# Minibinder variants against a ferric nitrobindin-like protein

The target was a ferric nitrobindin-like protein from Propionibacteriaceae.

Target sequence: MIEIPSDINPALAGLAWLRGRWEGRGFREWPGEEKIEFGVQIDFAENGADYLHYLAQFFTLDAEGTPMEPLTIETGFWRADMDAKVDVVMCSPEGYAEIWYGDVQPGRLDLTTDVVVRSPRAQVEYTAGRRLYGLVDGNLMYSFDRATSEESLRPFMWATLRKA

Starting binder sequence: GEGLEEMIEELEGLLDDLADQFEEAVEEEEDDDDDDDEELIELEQLKSSIRFIMWMLERYGNPDNEDAIEDAKDLYDEVEDFLERRRQ

Predicted starting complex, target first:
Amino acid sequence: MIEIPSDINPALAGLAWLRGRWEGRGFREWPGEEKIEFGVQIDFAENGADYLHYLAQFFTLDAEGTPMEPLTIETGFWRADMDAKVDVVMCSPEGYAEIWYGDVQPGRLDLTTDVVVRSPRAQVEYTAGRRLYGLVDGNLMYSFDRATSEESLRPFMWATLRKA
Amino acid sequence: GEGLEEMIEELEGLLDDLADQFEEAVEEEEDDDDDDDEELIELEQLKSSIRFIMWMLERYGNPDNEDAIEDAKDLYDEVEDFLERRRQ
Repeated sequence: MIEIPSDINPALAGLAWLRGRWEGRGFREWPGEEKIEFGVQIDFAENGADYLHYLAQFFTLDAEGTPMEPLTIETGFWRADMDAKVDVVMCSPEGYAEIWYGDVQPGRLDLTTDVVVRSPRAQVEYTAGRRLYGLVDGNLMYSFDRATSEESLRPFMWATLRKA
Repeated sequence: GEGLEEMIEELEGLLDDLADQFEEAVEEEEDDDDDDDEELIELEQLKSSIRFIMWMLERYGNPDNEDAIEDAKDLYDEVEDFLERRRQ
């Protein structure tokens, strides 16, 4: 008998609030670079297993604030267990692969990189990061601090997204 | 950066909104039916949102935001105290 799943995997209980599609806007800022306001769409998909498939797509915006051209993406897997631990394995076309870890709290996450591996052709010597995610008034808010060989950990990106 | 200042202002506004939501929840405390479990879940979510705002203000704010951080701590404690009373 094939059952139609109505529940998320128990290991993902603390991440269930992330499921689905989120759409919003945010900012990217870095020394020596132009500030960018971007559009972003994030998908967290589940298939019954103990992970969420994560895809974030970033876009430039036109004068009216409408998504115009692809800026970048990042994709991977947010993995959880029954002990309320999370780790994230992800990569991006800029040439990075990352492992993040953190503890799960109701409607919020604090993630720290375990390791950043970069392609020899990557343009920025990205070494470490930290991310804060929160559910506030039904919206997903997050920030991403980045460190490089030239800059200690500092704000790089932040966004607010609504459930689509 | 200047974009961060706008986010900080948004977070402070959200904190005020959450305080209003909590005040409404306390004022509507005359019902002991099955909706009590749903209210407790909503208040736990509210507490978590307050903690997230506190994290953001502590990490990205400046000395001018210390009052907002204290307000967030006080609100968090008020919600926690209310939840503890309801659980007993």

All structures and binding effects described here were predicted by computation rather than measured.

## The two helices and the target's sheet

With E2R+M56F engineered into the starting design, the first template, the target was predicted to find the binder a looser partner. Binder M56, on helix 2, had packed against target L132 and S143, whereas F56 only grazed S143. Position 2 stayed at the fringe of target K35, and hydrogen bonds to target D137 and R108 were lost elsewhere. A rigid ring may have fitted less well than flexible methionine.

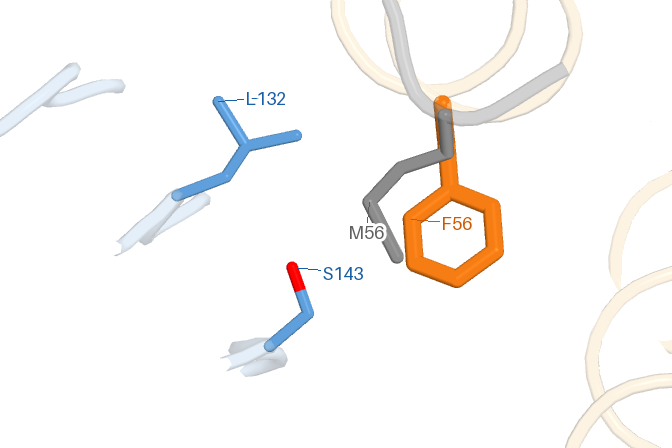
M56F beside target L132 and S143, with the old side chain gray, the new one orange and target residues blue. In every panel, a dashed line is a polar contact in that particular model; only those that persist from model to model count as bonds in the text.

The G1Y+E10I+L14V+Q21N variant was predicted to bind far worse than the template. Y1 gained packing on target P155, but helix 1 lost several contacts. The smaller V14 kept target V136 without reaching M141, the shorter N21 lost the hydrogen bond to target D137, and I10 made no stable contact.

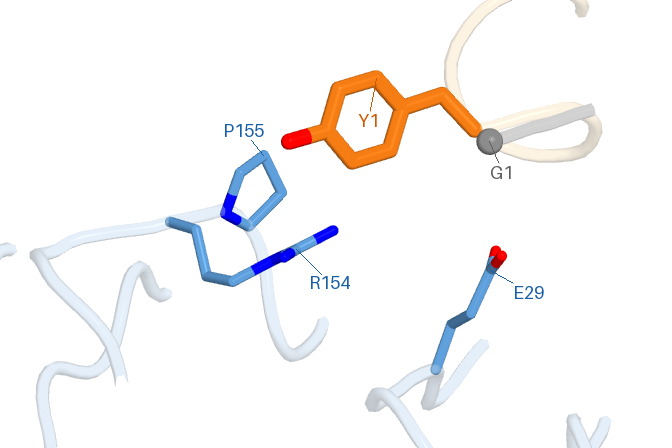
G1Y with target E29, R154 and P155.

For E2R+E6M+E10I+R59N, predicted affinity was sharply down. Binder R59 had packed on target R130 and formed a salt bridge with D145, while the short, neutral N59 only hydrogen-bonded to R130. M6 gained packing on target F27, and positions 2 and 10 remained marginal. Removing the positive charge near target D145 was a plausible cause.

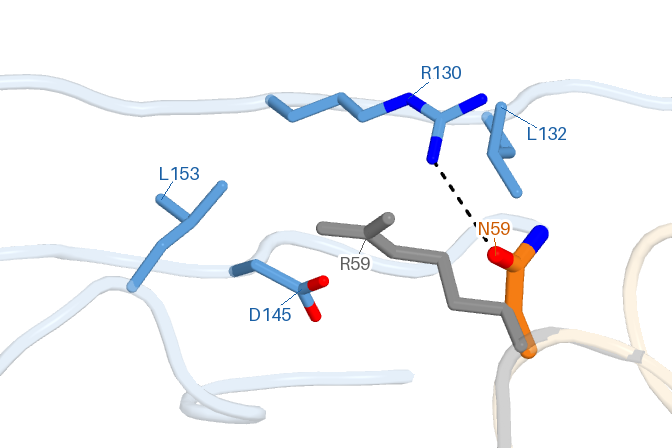
R59N with target R130, L132 and D145.

The binder was next changed by L4I+E10K+Q21M+R51N, and a large predicted impairment followed. I4 kept leucine's contacts with target P155 and W158, and K10 hardly engaged the target. N51 replaced a like-charge pairing with target R108 by a hydrogen bond, but binder S48 lost its own bond to that arginine. M21 gave up the bond to target D137. These modest changes did not clearly explain so large a drop.

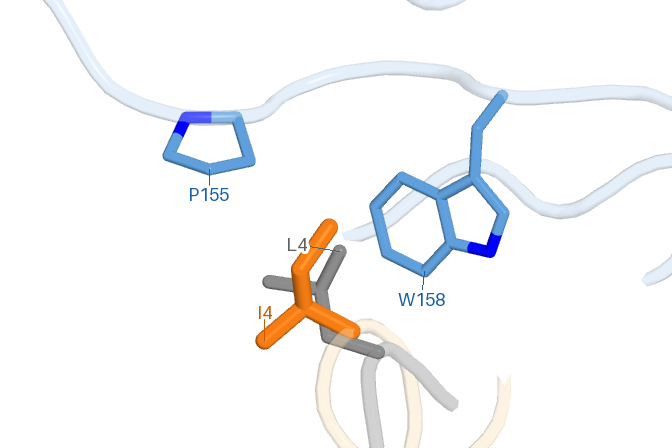
L4I with target P155 and W158.

In terms of predicted binding, R59H+Y60R was a long step backward from the template. The variant could not be placed reliably on the target, so its contacts were unknown. The edits removed R59's salt bridge to target D145 and Y60, which had hydrogen-bonded to target S143 and D145 and packed on P155. This end of helix 2 probably served as an anchor.

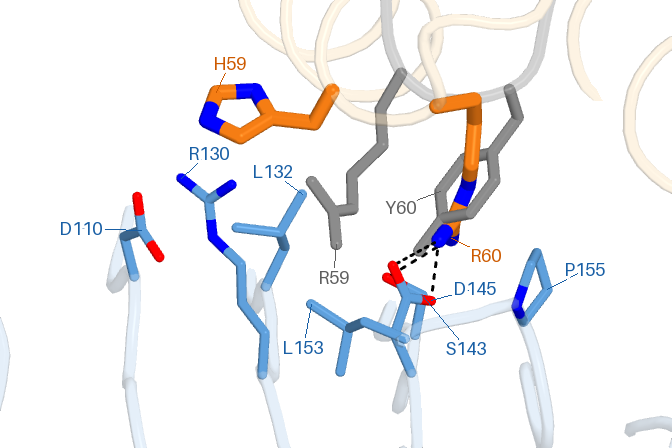
R59H+Y60R with target R130, S143, D145 and P155.

E10A+Q21A seemed to diminish the computed affinity. Neither alanine held a contact. Binder E10 had only brushed target M141 and T160, while Q21 had hydrogen-bonded to target D137, making that bond the likelier loss.

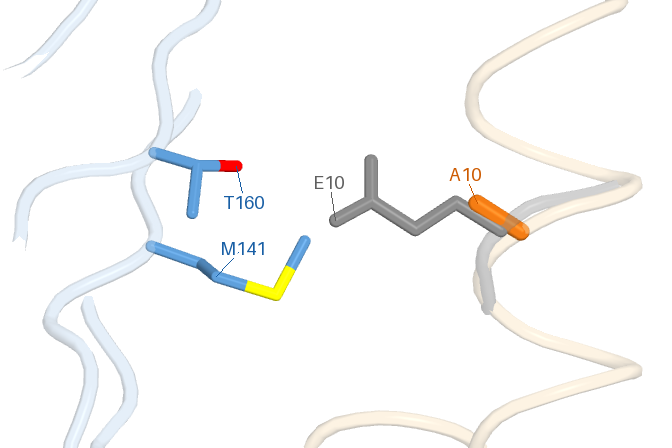
E10A with target M141 and T160.

With E6M+M7V+F52Y+M56Q, the target was expected to find the binder a far looser partner, and no dependable binding mode emerged. Binder M7 had packed on target W158, M56 on L132 and S143, and F52 across L132, Y133, G134, V136 and M141. A hydroxyl at 52 and an amide at 56 may have been poorly accommodated on this largely nonpolar surface.

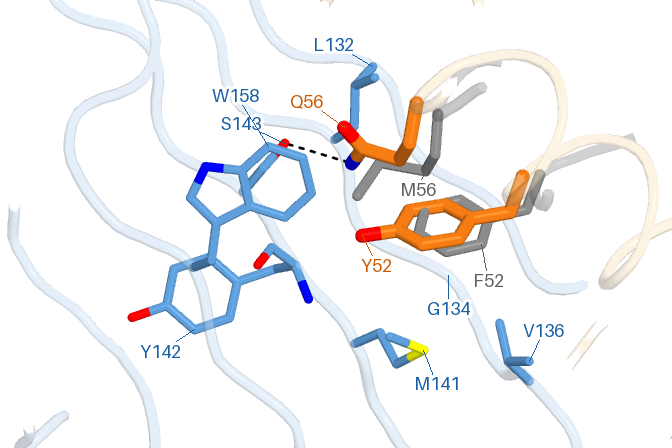
F52Y+M56Q with target L132, G134, V136, M141 and S143.

## Helix 1 and the target's loops

The G1S+L4W+E42K+S48N variant was predicted to bind about as well as the template and was not retained. W4 extended leucine's packing on target P155 and W158 to F156 and M157, and the S1 backbone hydrogen-bonded to target E29. K42 stayed clear of the target. N48 exchanged hydrogen bonds to target R108 and the P106 backbone for packing on P106, so gains and losses may have cancelled.

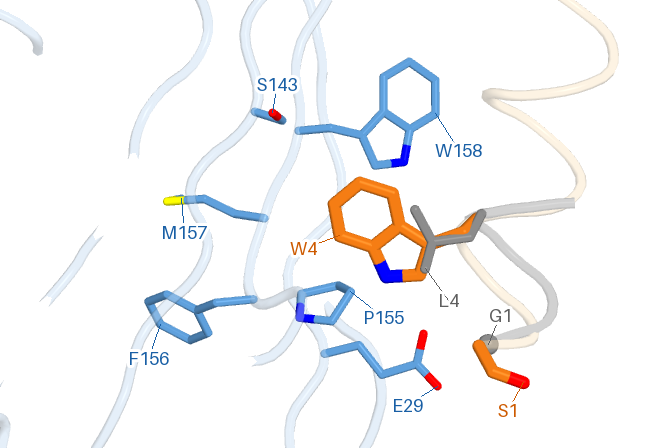
G1S+L4W with target E29, P155, F156, M157 and W158.

Predicted affinity was down for E2A+E6F+R51D+I53A. D51 turned a like-charge pairing with target R108 into a salt bridge, but the neighbouring binder S48 and S49 lost their hydrogen bonds to target P106, R108 and L135. F6 and A53 made no lasting contact, and A2 barely any. The disturbed hydrogen bonds may have outweighed the new charge pair.

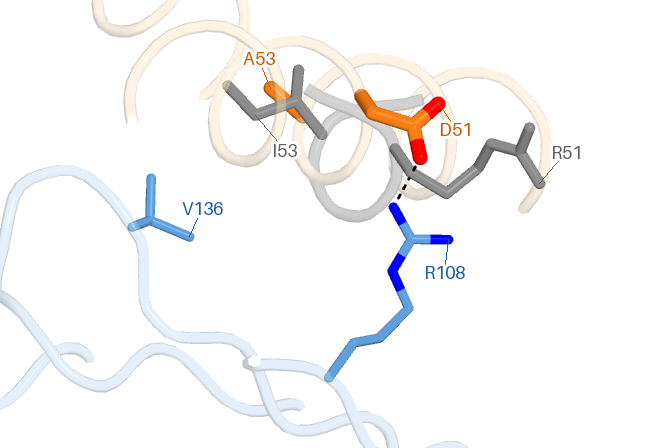
R51D+I53A with target R108 and V136.

Changing the binder by L14F+S48N produced a predicted enhancement, and this variant became the template. Binder L14 had packed on target V136 and M141, and the broader F14 ring also reached D137, N139 and T160. N48 again traded hydrogen bonds for packing on target P106, while binder E10 gained a hydrogen bond to target T160. S48N had already appeared in a neutral variant, which suggested F14 as the main contributor, although neither edit was tested alone.

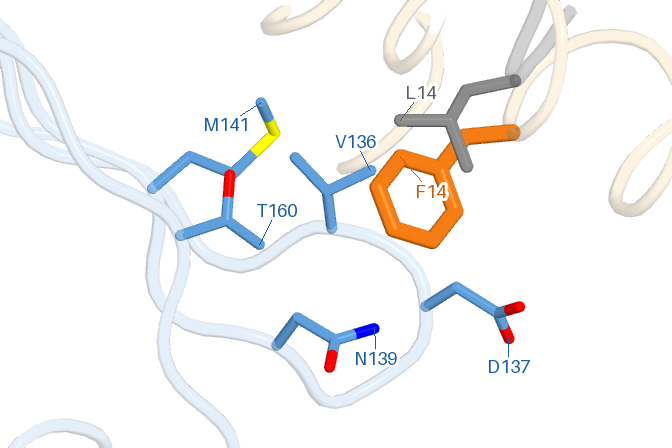
L14F with target V136, D137, N139, M141 and T160.

For predicted binding, E2S+L4W+M7L+W55I was an improvement over the template, and all four edits were carried forward. W4 spread across target E29 and P155 through W158, a wider surface than leucine had covered. L7 kept methionine's packing on target W158, which binder E6 and E10 now joined, and S2 remained peripheral. I55 kept target R108 but gave up tryptophan's contacts with L109, D110 and L132. Fuller packing around target W158 may have helped, but L4W had earlier been part of a neutral variant and could not be credited alone.

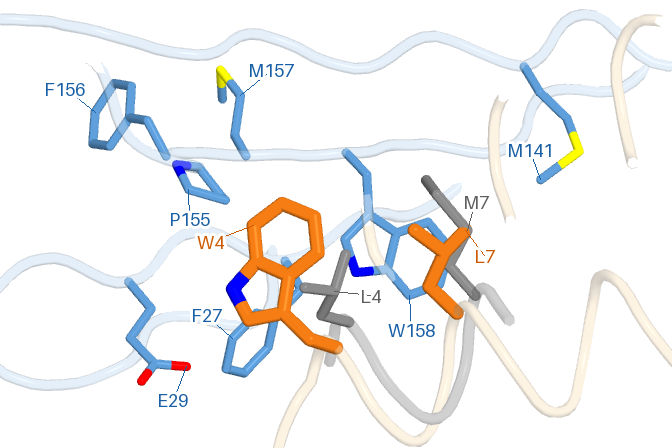
L4W+M7L with target E29, P155, F156, M157 and W158.

## The central patch and its margins

E10V+S49Q+F52Q+I53D seemed to diminish the modelled affinity severely, leaving the binder's placement uncertain. In the template, binder S49, F52 and I53 had all packed on target V136, and S49 had hydrogen-bonded to the L135 backbone. Two glutamines and an aspartate probably suited this hydrophobic spot poorly. E10V also removed the side chain that bonded to target T160.

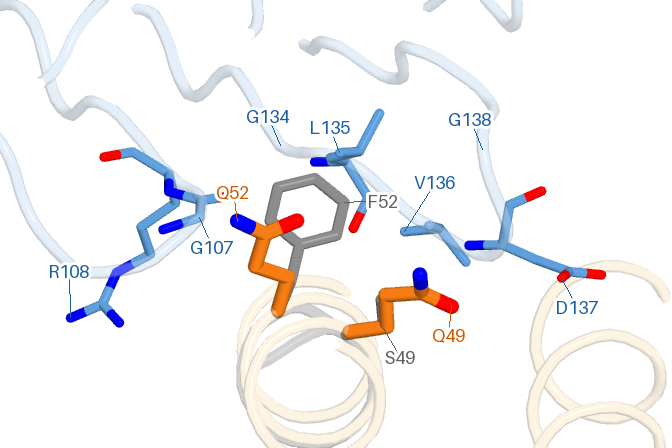
S49Q+F52Q, laid onto the template's pose, with target R108, G134, L135 and V136.

With E10V+E44T, the target was predicted to find the binder an essentially unchanged partner, and the template was kept. V10 lost glutamate's hydrogen bond to target T160 and only skimmed M141 and W158. Binder position 44 had no stable contact either way. The T160 bond therefore appeared dispensable, pointing to the helix 2 edits as the cause of the previous drop.

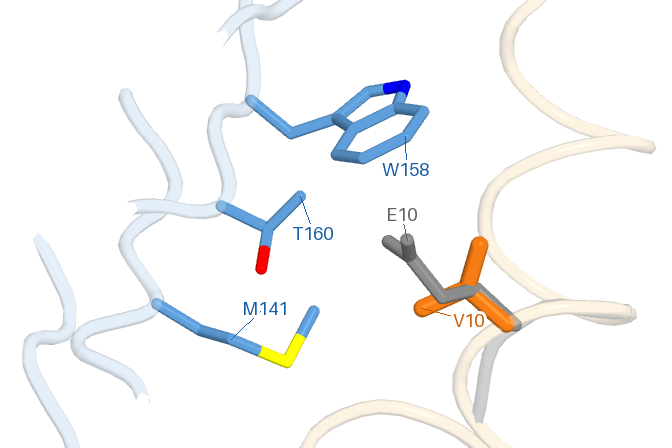
E10V with target M141, W158 and T160.

The S2Q+W4F+F14R+L18R variant was also predicted to bind about as well and was not adopted. F4 reproduced tryptophan's contacts, and Q2 made none that persisted. R14 still packed on target V136, N139 and M141, presumably through its long aliphatic stem. Where binder L18 had barely reached target D137, R18 formed a salt bridge, perhaps offsetting the loss of binder Q21's hydrogen bond there.

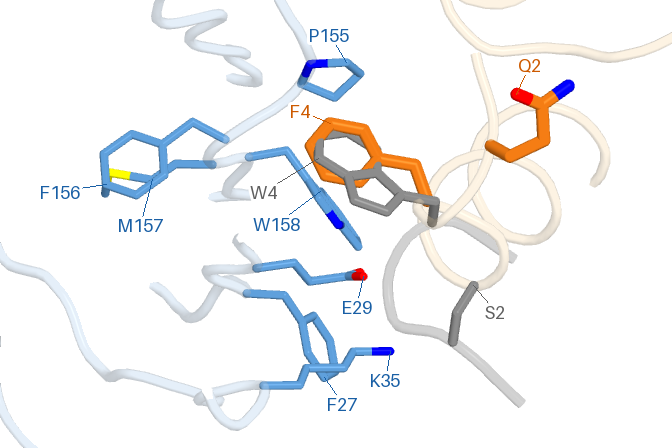
S2Q+W4F with target E29, K35 and P155 through W158.

## Helix 2 and the charged rim

Predicted affinity fell steeply with R51E+F52Q+R59I+Y60V, and the binder shifted on the target. Q52 replaced phenylalanine's broad packing with hydrogen bonds to target R108 and the G107 and L135 backbone. I59 moved from target R130 to L132, while E51 and V60 had no stable contact. The new polar bonds apparently could not compensate for losing the aromatic rings at 52 and 60.

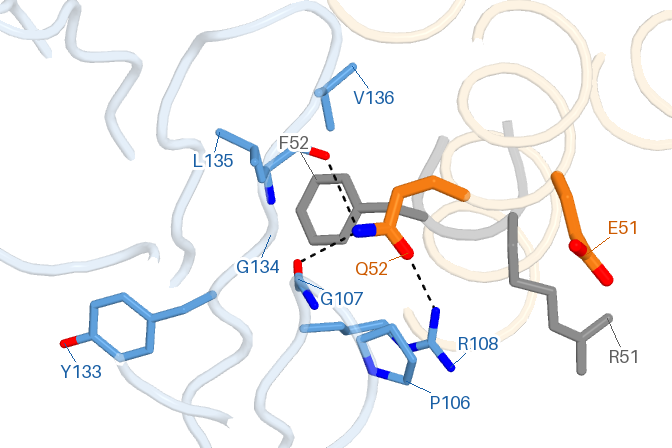
R51E+F52Q with target G107, R108, G134, L135 and V136.

When the binder was changed by G3N+E6K+L11M+F52I, a large predicted impairment followed. I52 kept target G134, V136 and M141 but lost R108, L132 and Y133, suggesting that hydrophobicity without the ring's reach was insufficient. M11 preserved packing on target M141, and K6 formed a salt bridge with target E37 but lay near R25. N3 packed on target F27 in place of glycine's backbone bond to W158, and binder W4 lost part of its packing, another possible cost.

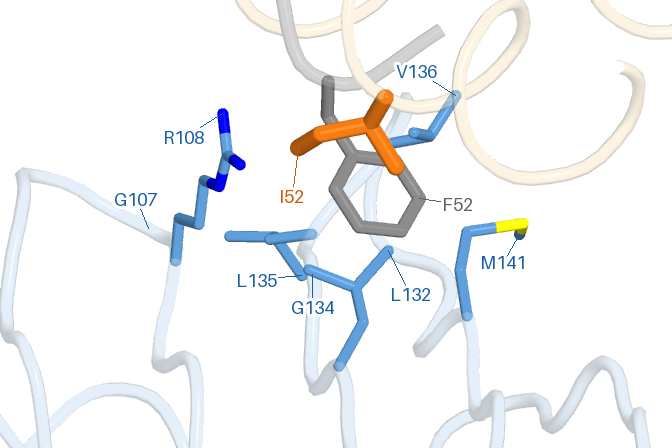
F52I with target R108, L132, G134, V136 and M141.

In terms of predicted binding, L7R+E10R was a step backward from the template. R7 kept target W158 and added F27, while R10 lost glutamate's contacts with W158 and T160. Binder G3 and E6 also disengaged from target W158. Because valine had been tolerated at 10, the likelier burden was placing bulky, charged side chains beside this aromatic patch.

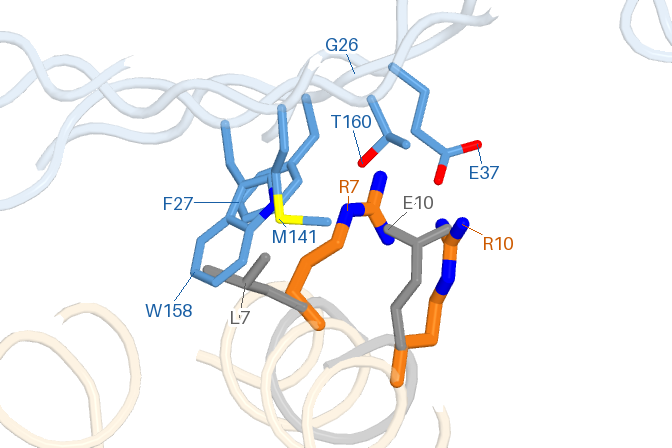
L7R+E10R with target F27, W158 and T160.

R51D+R59K seemed to leave the computed affinity intact, and the template was unchanged. D51 again replaced a like-charge pairing with a salt bridge to target R108. K59 stayed near target R130 and formed a salt bridge with D145, which R59 had made in the starting design but not in this template. The contacts did not explain why these charge pairs brought no gain.

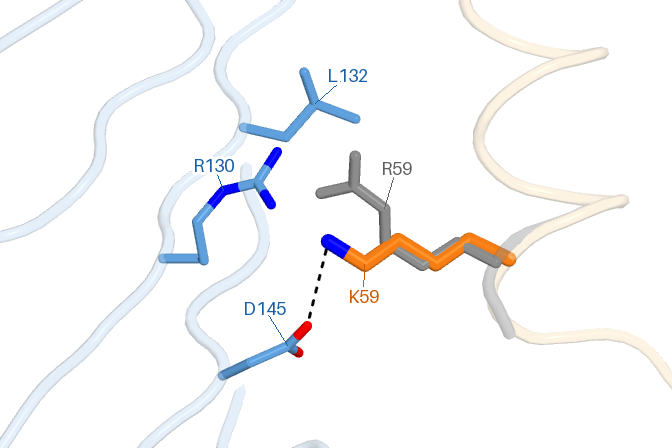
R59K with target R130, L132 and D145.

## The final complex

The best design carried E2S+L4W+M7L+L14F+S48N+W55I. It was predicted to bind better than the starting design, with a confidently modelled interface.

Final binder sequence: GSGWEELIEELEGFLDDLADQFEEAVEEEEDDDDDDDEELIELEQLKNSIRFIMIMLERYGNPDNEDAIEDAKDLYDEVEDFLERRRQ

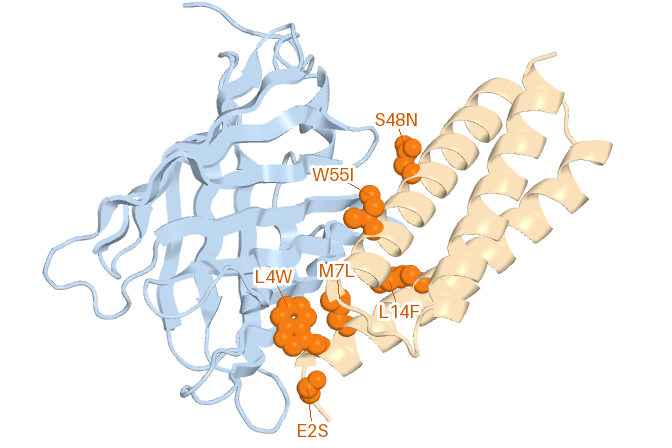
The final complex, with the target pale blue, the binder pale orange and side chains that differ from the start as orange spheres.

## What the predictions favor

The predictions favor broad packing on the target's sheet, with polar contacts at its edges. Because edits were always combined, preferences at single positions are inferences.

On binder helix 2, they favor phenylalanine at 52 over target L132 to V136 and M141, methionine at 56 against L132 and S143, and tyrosine at 60 bonding to S143 and D145. Every variant replacing one of these had weaker predicted binding. Position 59 appears to need a long, positive side chain, arginine or lysine. A small serine at 49 and a nonpolar residue at 53 suit the surface around target L135 and V136.

On helix 1, they favor an aromatic ring at binder position 4 over target P155 to W158, and nonpolar side chains at 7 and 11 against W158 and M141. Position 14 suits a large side chain spanning target V136, N139 and M141, with phenylalanine in the best design. Target D137 appears to want a partner, either binder Q21 or an arginine at 18.

The predictions discourage polar or smaller side chains at binder position 52, stripping the contacts at 59 and 60, and paired arginines at 7 and 10. They give little reason to pursue a salt bridge from position 51 to target R108, least of all at the expense of existing contacts.